Client: The target is the CRISPR-associated protein Cas4 from Gammaproteobacteria, or possibly one domain of it: MAITTTSSEALVTLLQRAEALGAHGLSFQHIALCPTRAWLHFHRLDCAHLNRHMQLGLLLHERSADSLIYGLYGLAPDRVDWHQREVSEIKKSRSHEAALVNQLLFYVAALTVATGQTWRGILRYTTSRRTKSFALDETAIQQLQQSLTALDGVVQLSSPPLRERKSVCRGCSYALLCWGESTDDEDD

The starting design is an 88-residue minibinder: SKNFSEEEIEEKIKEFAEELLEQVKNFKIPEAQKSFLEMQANRMLKGVNALPIFKALIPILKQQIEAYGDSQKDILDKMEEFLDELNQ

Backbone model:
């Protein structure tokens, strides 16, 4: 789907909001899963002064063009195809697909604005070998805008949102902090 | 290999960011893309390293600027040379 002038303005505004918040690609995944998780993860990573030395180290270790997008909102997609204008994430199972799609759509938005060209998101399933394609349509843009609004409300809190038990807690890295539980095998 | 200290690299990044902010207004590219480049230049002035994304964008920007018959490639050539020097 071709990007319009109105869509371009919405995407720039979205990226400006993300920059002002210090949000990055994983923030969009986490806010779709749990606001407590998003708060905990965001505040561990909001250290711009500490990131300066890490980013200089990346510059000194330049590799392929795929590795050169680290400086763009913390983007770490599994694949970037500049010729086909496709950005891909690899997933083993269908659990929590919507959260990963939220992150993927943010990558598509950033690359679309950065290049002035239309991009697609590709979700690749390793076990089934299926792929799904996602375009940045008006619904996708609204979803990203809503995610940013939700994230803004969460990260402004001086303490994490009151925890709520959810299915995602079974495999969550923060289960010990939230519930005093050690993480078990996700499949038990 | 170039022998740059961390402070020298940071200063060079900020110098290119300042030059990019001056020149981007004259690039013949979509306004949304200009806004994106300005955001990245401002991030570099705050100490965030955005040079890797510019390296990926340089071929695209050169094609866009060439399509309008303009020689505003000097800043892109300088940035490309800078990245090559740092990666030796």
């Amino acid at each position: 789907m071709a990007i319009t002038t109105t869509s371009s303005e919405a995407l720039v505004t979205l990226l400006q909001r993300a920059e002002a918040l210090g949000a990055h690609g994983l923030s969009f995944q986490h806010i779709a899963l749990c606001p407590t998780r998003a708060w905990l993860h965001f505040h561990r990573l909001d250290c711009a002064h500490l990131n300066r030395h890490m980013q200089l180290g990346l510059l000194l270790h330049e590799r392929s063009a795929d590795s050169l997008i680290y400086g763009l909102y913390g983007l770490a997609p599994d694949r970037v195809d500049w010729h086909q204008r496709e950005v891909s994430e690899i997933k083993k199972s269908r659990s929590h697909e919507a959260a990963l799609v939220n992150q993927l759509l943010f990558y598509v938005a950033a690359l679309t604005v950065a290049t002035g060209q239309t991009w697609r998101g590709i979700l690749r399933y390793t076990t089934s070998r299926r792929t799904k394609s996602f375009a940045l349509d008006e619904t996708a843009i609204q979803q990203l805008q809503q995610s940013l609004t939700a994230l803004d409300g969460v990260v402004q809190l001086s303490s994490p949102p009151l925890r709520e038990r959810k299915s995602v807690c079974r495999g969550c890295s923060y289960a010990l902090l939230c519930w005093g539980e050690s993480t078990d095998d996700e499949d038990d | 290999s170039k022998n740059f200290s961390e402070e020298e690299i940071e200063e060079k990044i900020k110098e290119f960011a300042e030059e990019l902010l001056e020149q981007v207004k004259n690039f013949k590219i979509p306004e949304a893309q200009k806004s994106f480049l300005e955001m990245q230049a401002n991030r570099m002035l705050k100490g965030v390293n955005a040079l890797p994304i510019f390296k990926a964008l340089i071929p695209i920007l050169k094609q866009q600027i060439e399509a309008y018959g303009d020689s505003q490639k000097d800043i892109l050539d300088k940035m490309e040379e800078f990245l090559d020097e740092l990666n030796q």

Where does it sit?

Consultant: Its second and third helices lie against a largely hydrophobic patch of the target, including helical Val12, Leu15, Ile69 and Val113 to Thr115, and loop residues Gly71 to Tyr73 and Trp82. All structures and binding changes here are computed, with no measurement to confirm them. Each round is compared with the parent, the best design so far.

Client: The binder's Gln33 packs against the target's Ala114 and Thr115 and hydrogen-bonds to the Ala114 backbone. Is leucine in place of Gln33 a downgrade?

Consultant: Yes, a large predicted downgrade, with no reliable binding arrangement. Leucine is similar in size, but its side chain cannot hydrogen-bond, which probably explains the loss.

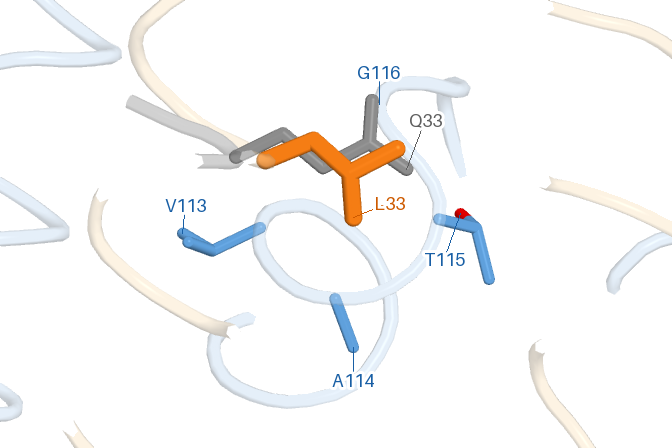
Leucine in place of Gln33 near target Val113 to Gly116, with the old side chain gray, the new one orange and target residues blue. These views use one predicted model apiece and draw its polar contacts as dashes; a bond that most other predictions lack is treated as absent in the text.

Client: Can I order aspartate in place of Glu10, plus methionine in place of Leu86, without losing binding? Glu10 rests on the target's Leu56, while Leu86 makes no lasting contact.

Consultant: Yes, predicted binding holds steady, and the parent stays. Neither new residue keeps hold of the target, though the binder's Gln40 now packs against target Leu72. The Glu10 contact looks dispensable.

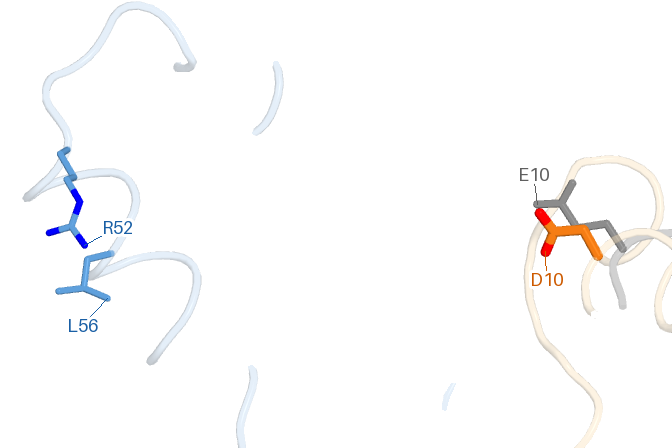
Aspartate in place of Glu10, with target Arg52 and Leu56.

Client: Phe36 nestles against the target's Leu72, Val113 and Ala114, and Gln64 grazes its Thr115. Could isoleucine in place of Phe36, with asparagine in place of Gln64, boost affinity?

Consultant: No, predicted binding falls sharply, and the complex cannot be placed with confidence. Both side chains shrink, but this pair cannot tell us which mutation is responsible.

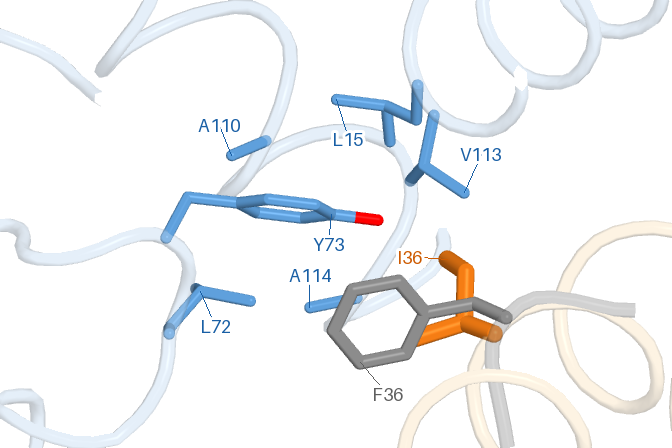
Isoleucine in place of Phe36, with target Leu15, Leu72, Val113 and Ala114.

Client: Does glutamate in place of Phe36, at that same hydrophobic contact, weaken or strengthen the grip?

Consultant: It greatly weakens the predicted grip, leaving no trustworthy fit. Burying a charge among nonpolar side chains is probably costly, as is losing the ring.

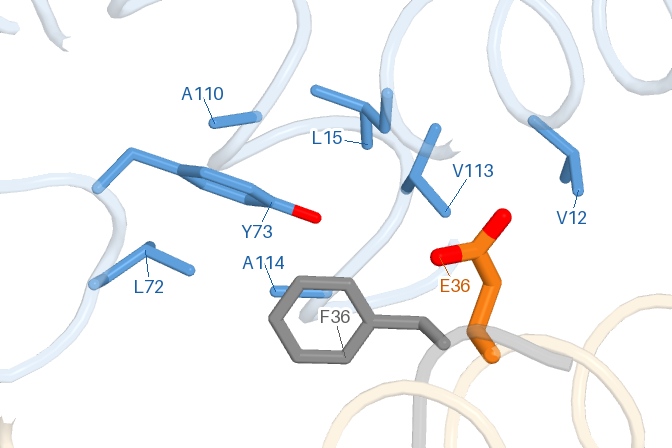
Glutamate in place of Phe36, with target Leu15, Leu72, Val113 and Ala114.

Client: Gln40 brushes the target's Gly71, Leu72 and Tyr73. With asparagine in place of Gln40, is binding stronger or weaker?

Consultant: Weaker, by prediction. The binder shifts and Phe36 picks up target Leu15, but Asn40 only skims Leu72. An amide one carbon shorter may reach that loop poorly.

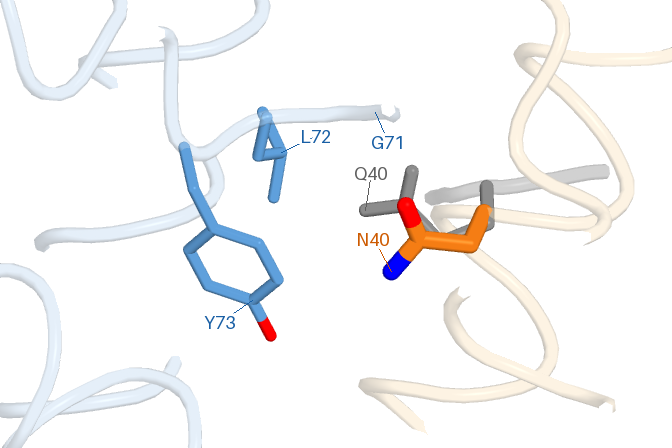
Asparagine in place of Gln40, with target Gly71, Leu72 and Tyr73.

Client: Gln33 has its bond to the target's Ala114 backbone, and Asn49 lightly touches target Leu59 and Gly71. Would tyrosine in place of Gln33, with valine in place of Asn49, be a downgrade?

Consultant: Yes, a severe one in the predictions, with no dependable placement. Losing the glutamine amide would fit the leucine result, although Val49 may contribute.

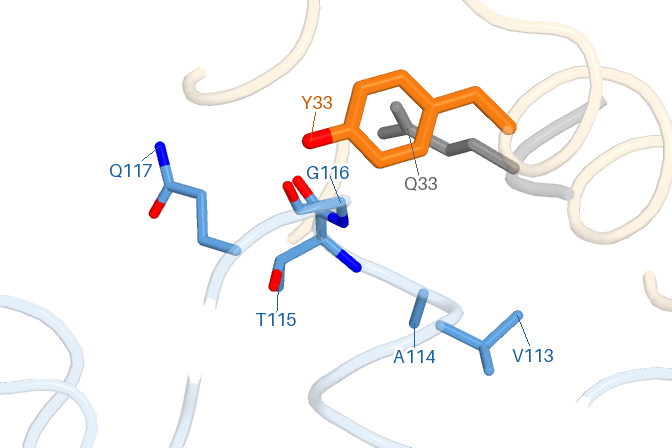
Tyrosine in place of Gln33, with target Val113 to Gln117.

Client: Ile53 packs against the target's Ile69 and Leu72, and its backbone hydrogen-bonds to that of target Leu68. Can I safely order tyrosine in place of Ile53?

Consultant: No, binding is expected to drop steeply, and no convincing complex emerges. The long ring and its hydroxyl may not fit a space suited to a compact aliphatic group.

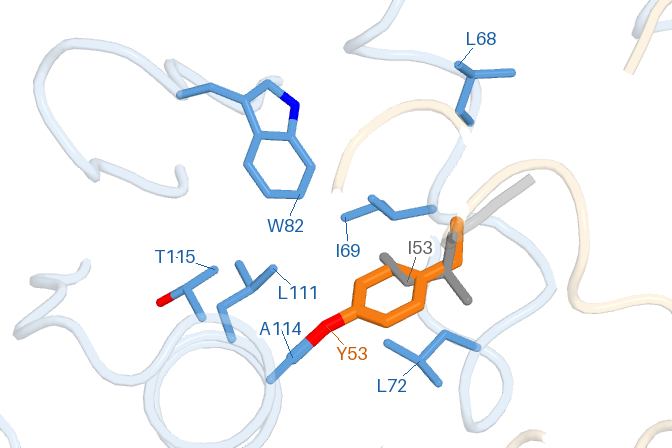
Tyrosine in place of Ile53, with target Leu68, Ile69, Leu72 and Trp82.

Client: Could valine in place of Phe36 boost affinity, given the ring's contacts with target Leu72, Val113 and Ala114?

Consultant: No, it reduces predicted binding. Val36 keeps Val113 and Ala114 but loses Leu72, which the binder's Gln40 now meets. Valine seems too small to span the patch.

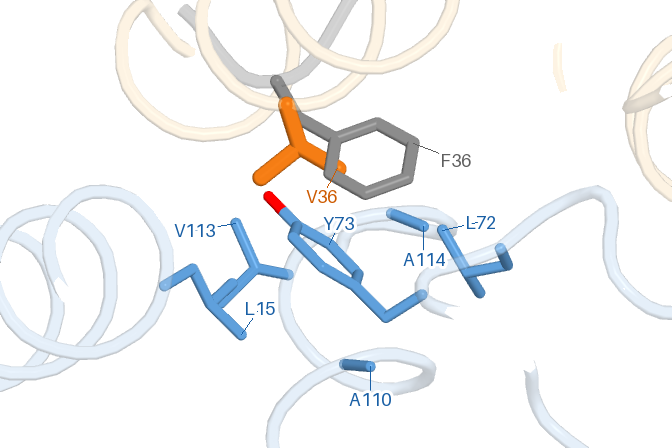
Valine in place of Phe36, with target Leu72, Val113 and Ala114.

Client: Leu57 lies against the target's Ala114 and Thr115. What does isoleucine in place of Leu57 do to the grip?

Consultant: The modelled grip weakens greatly, and the binder finds no settled position. These residues are isomers, so shape is the likely issue: isoleucine branches right beside the helix backbone.

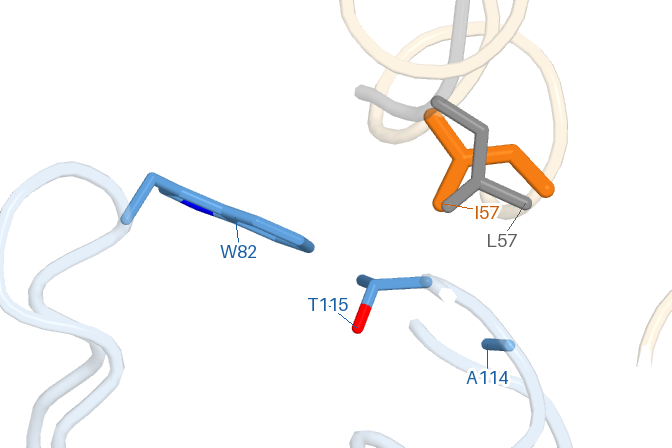
Isoleucine in place of Leu57, with target Trp82, Ala114 and Thr115.

Client: Gln63 has no stable contact with the target. Stronger or weaker with alanine in place of Gln63?

Consultant: Stronger, as predicted, and this becomes the parent. Ala63 makes no stable contact either, but the binder shifts. Phe36 trades target Leu72 for Leu15, Arg43 loses its bond to the target's Gly71 backbone, and Leu57 leaves target Thr115. These contacts don't explain the gain, though alanine's preference for helices may help.

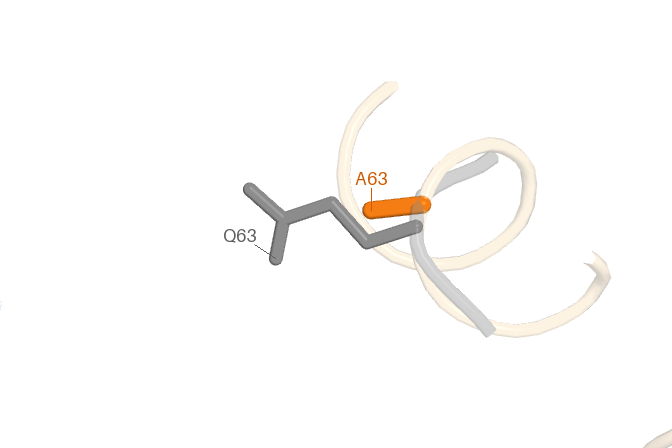
Alanine in place of Gln63, with no target residue close enough to draw.

Client: In this parent, Gln64 hydrogen-bonds to the target's Thr115 backbone. Should I count glutamate in place of Gln64 as a downgrade?

Consultant: Yes, a predicted downgrade. Glu64 only grazes Thr115, although the binder moves and Phe36 regains target Leu72. Glutamate cannot donate a hydrogen bond to a backbone carbonyl, a plausible cause.

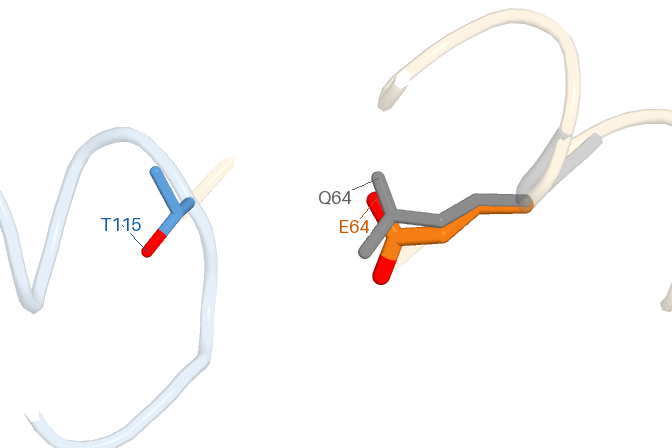
Glutamate in place of Gln64, with target Thr115.

Client: Phe36 now sits against target Leu15, Val113 and Ala114. Can I order isoleucine in place of Phe36 alone without losing binding?

Consultant: No, computed binding plunges, with no credible docking. Here that mutation is enough by itself, suggesting that hydrophobicity cannot substitute for the ring's shape. The contacts don't explain why valine costs less in the earlier parent.

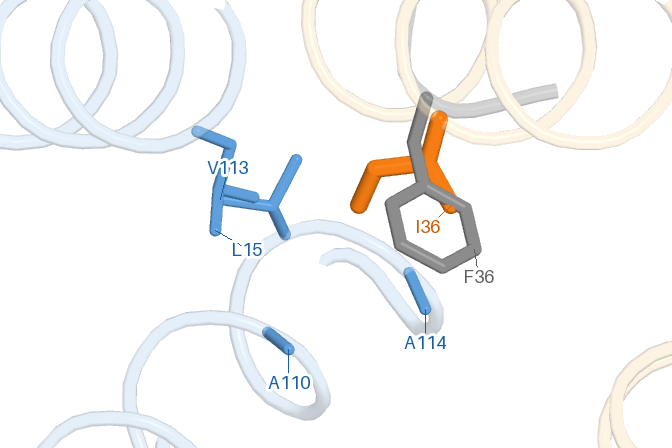
Isoleucine in place of Phe36, with target Leu15, Ala110, Val113 and Ala114.

Client: Gln33 now bonds to the backbone of target Ala114 and Thr115, packing against both and Gly116. Could valine in place of Gln33 boost affinity?

Consultant: No, predicted affinity is much lower. The binder adopts a different arrangement, with Val33 against target Leu45. Those hydrogen bonds apparently help fix where it sits.

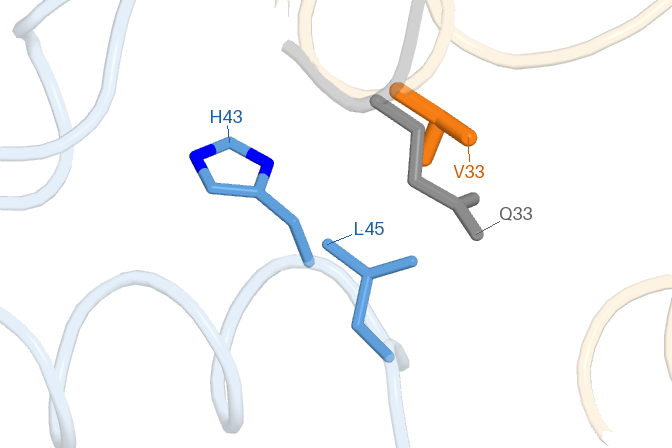
Valine in place of Gln33, with target His43 and Leu45.

Client: Does leucine in place of Gln33, at those same backbone contacts, tighten or loosen this parent's grip?

Consultant: It loosens the predicted grip drastically, again without a reliable complex. Seeing this in both parents supports a need for the amide.

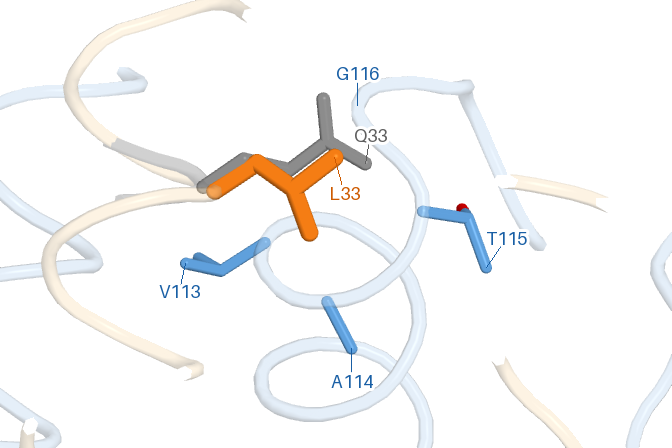
Leucine in place of Gln33, with target Val113 to Gly116.

Client: Phe36 covers target Leu15, Val113 and Ala114, while Ala56 touches target Trp82. Take leucine in place of Phe36 and leucine in place of Ala56: stronger or weaker?

Consultant: Weaker in the predictions. Leu56 adds target Ile69 and Leu72, but Leu36 loses Leu15. As the binder shifts, Gln33 swaps its two backbone bonds for one to target Val113, and Arg43 regains target Gly71. The missing ring may outweigh the added packing, but the mutations' effects cannot be separated.

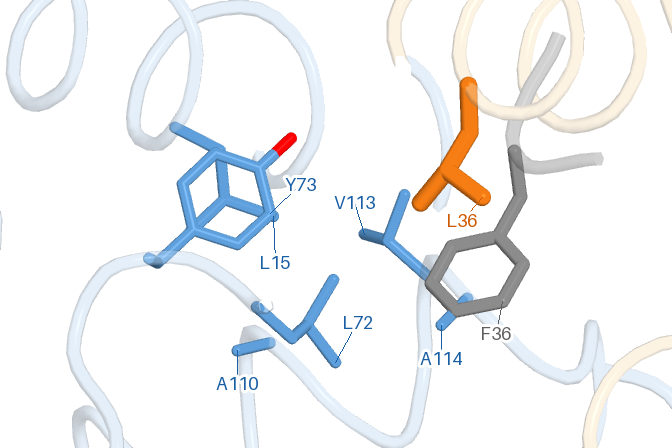
Leucine in place of Phe36, with target Leu15, Leu72, Val113 and Ala114.

Client: Ser35 just reaches the target's Val12, and Asn87 has no lasting contact. Is threonine in place of Ser35, with histidine in place of Asn87, a downgrade?

Consultant: No, a predicted upgrade, and both mutations carry forward. Thr35 packs against Val12, while His87 stays clear of the target. With a shift, the binder's Ala32 meets target Ser8, Ile60 meets target Thr115, and Arg43 bonds to the target's Gly71 backbone. Threonine's extra methyl could suit Val12, but neither mutation is tested alone.

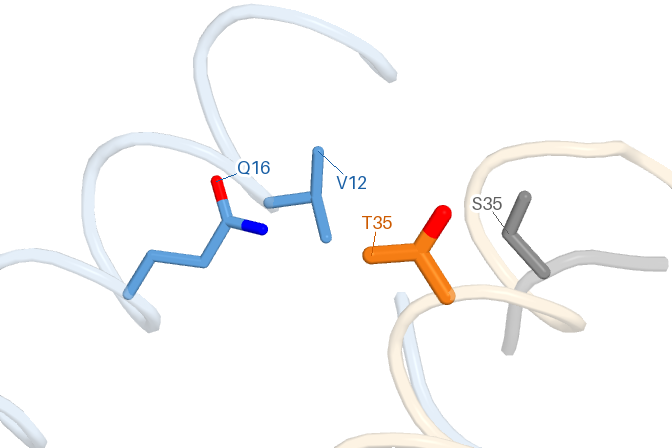
Threonine in place of Ser35, with target Val12 and Gln16.

Client: The binder's Tyr68 makes no consistent target contact. Can I order phenylalanine in place of Tyr68 without losing binding?

Consultant: Yes, predicted binding improves, making this the parent. Phe68 settles on target Gly116. The binder shifts, moving Gln33's bond from target Ala114 to Val113; Gln33 also meets target Gly116, Arg43 gains target Tyr73, and Ala32 leaves target Ser8. Without its hydroxyl, the ring may lie more readily against the backbone that glycine leaves exposed.

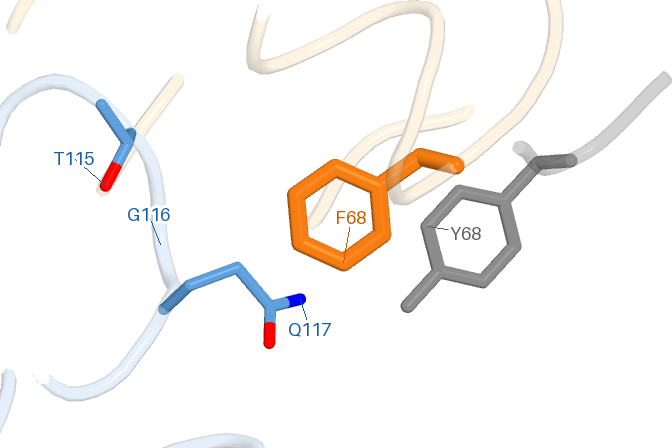
Phenylalanine in place of Tyr68, with target Thr115, Gly116 and Gln117.

Client: With that ring on target Gly116, could alanine in place of Phe68 boost affinity?

Consultant: No, predicted affinity drops a long way. Ala68 loses touch with the target, the binder slides, Gln33's bond returns to target Ala114, and Gln40 loses a hydrogen bond to target Tyr73. So the ring itself seems to matter, beyond simply shedding the hydroxyl.

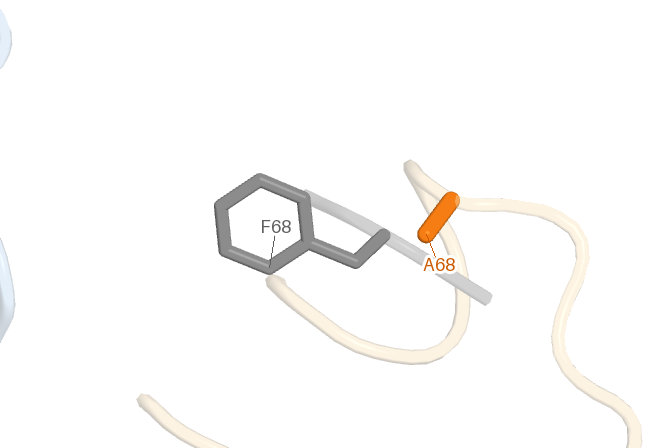
Alanine in place of Phe68, with no target residue close enough to draw.

Client: Which design is best overall?

Consultant: The one carrying Thr35, Ala63, Phe68 and His87. It has a confidently modelled interface and is predicted to bind far better than the starting design. Its sequence is: SKNFSEEEIEEKIKEFAEELLEQVKNFKIPEAQKTFLEMQANRMLKGVNALPIFKALIPILKAQIEAFGDSQKDILDKMEEFLDELHQ

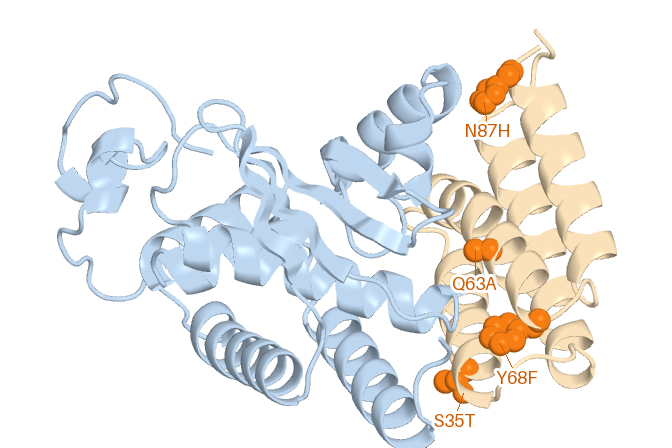
The final complex, with the target pale blue, the binder pale orange and the mutated side chains as orange spheres.

Client: What does this target want from a binder?

Consultant: The predictions favor two phenylalanines: Phe36 across the target's Leu15, Leu72, Val113 and Ala114, and Phe68 over its Gly116. They also favor glutamines with the reach and hydrogen-bond donors to engage the target. In the final model, the binder's Gln33 bonds to the target's Val113 backbone, Gln64 to its Ala114 backbone, and Gln40 to its Tyr73.

Around that core, they favor small Ala63, which ends up against target Trp82 and Thr115, and, less certainly, Thr35 against target Val12. The binder's Met39 and Arg43 also line the interface, but no mutation tests them.

They argue against nonpolar replacements for binder Gln33, aliphatic or charged replacements for Phe36, shortening Gln40, putting a negative charge at position 64 and removing the ring at 68. They also favor keeping Ile53 over tyrosine and Leu57 over isoleucine, since even a swap between isomers can undo the predicted fit.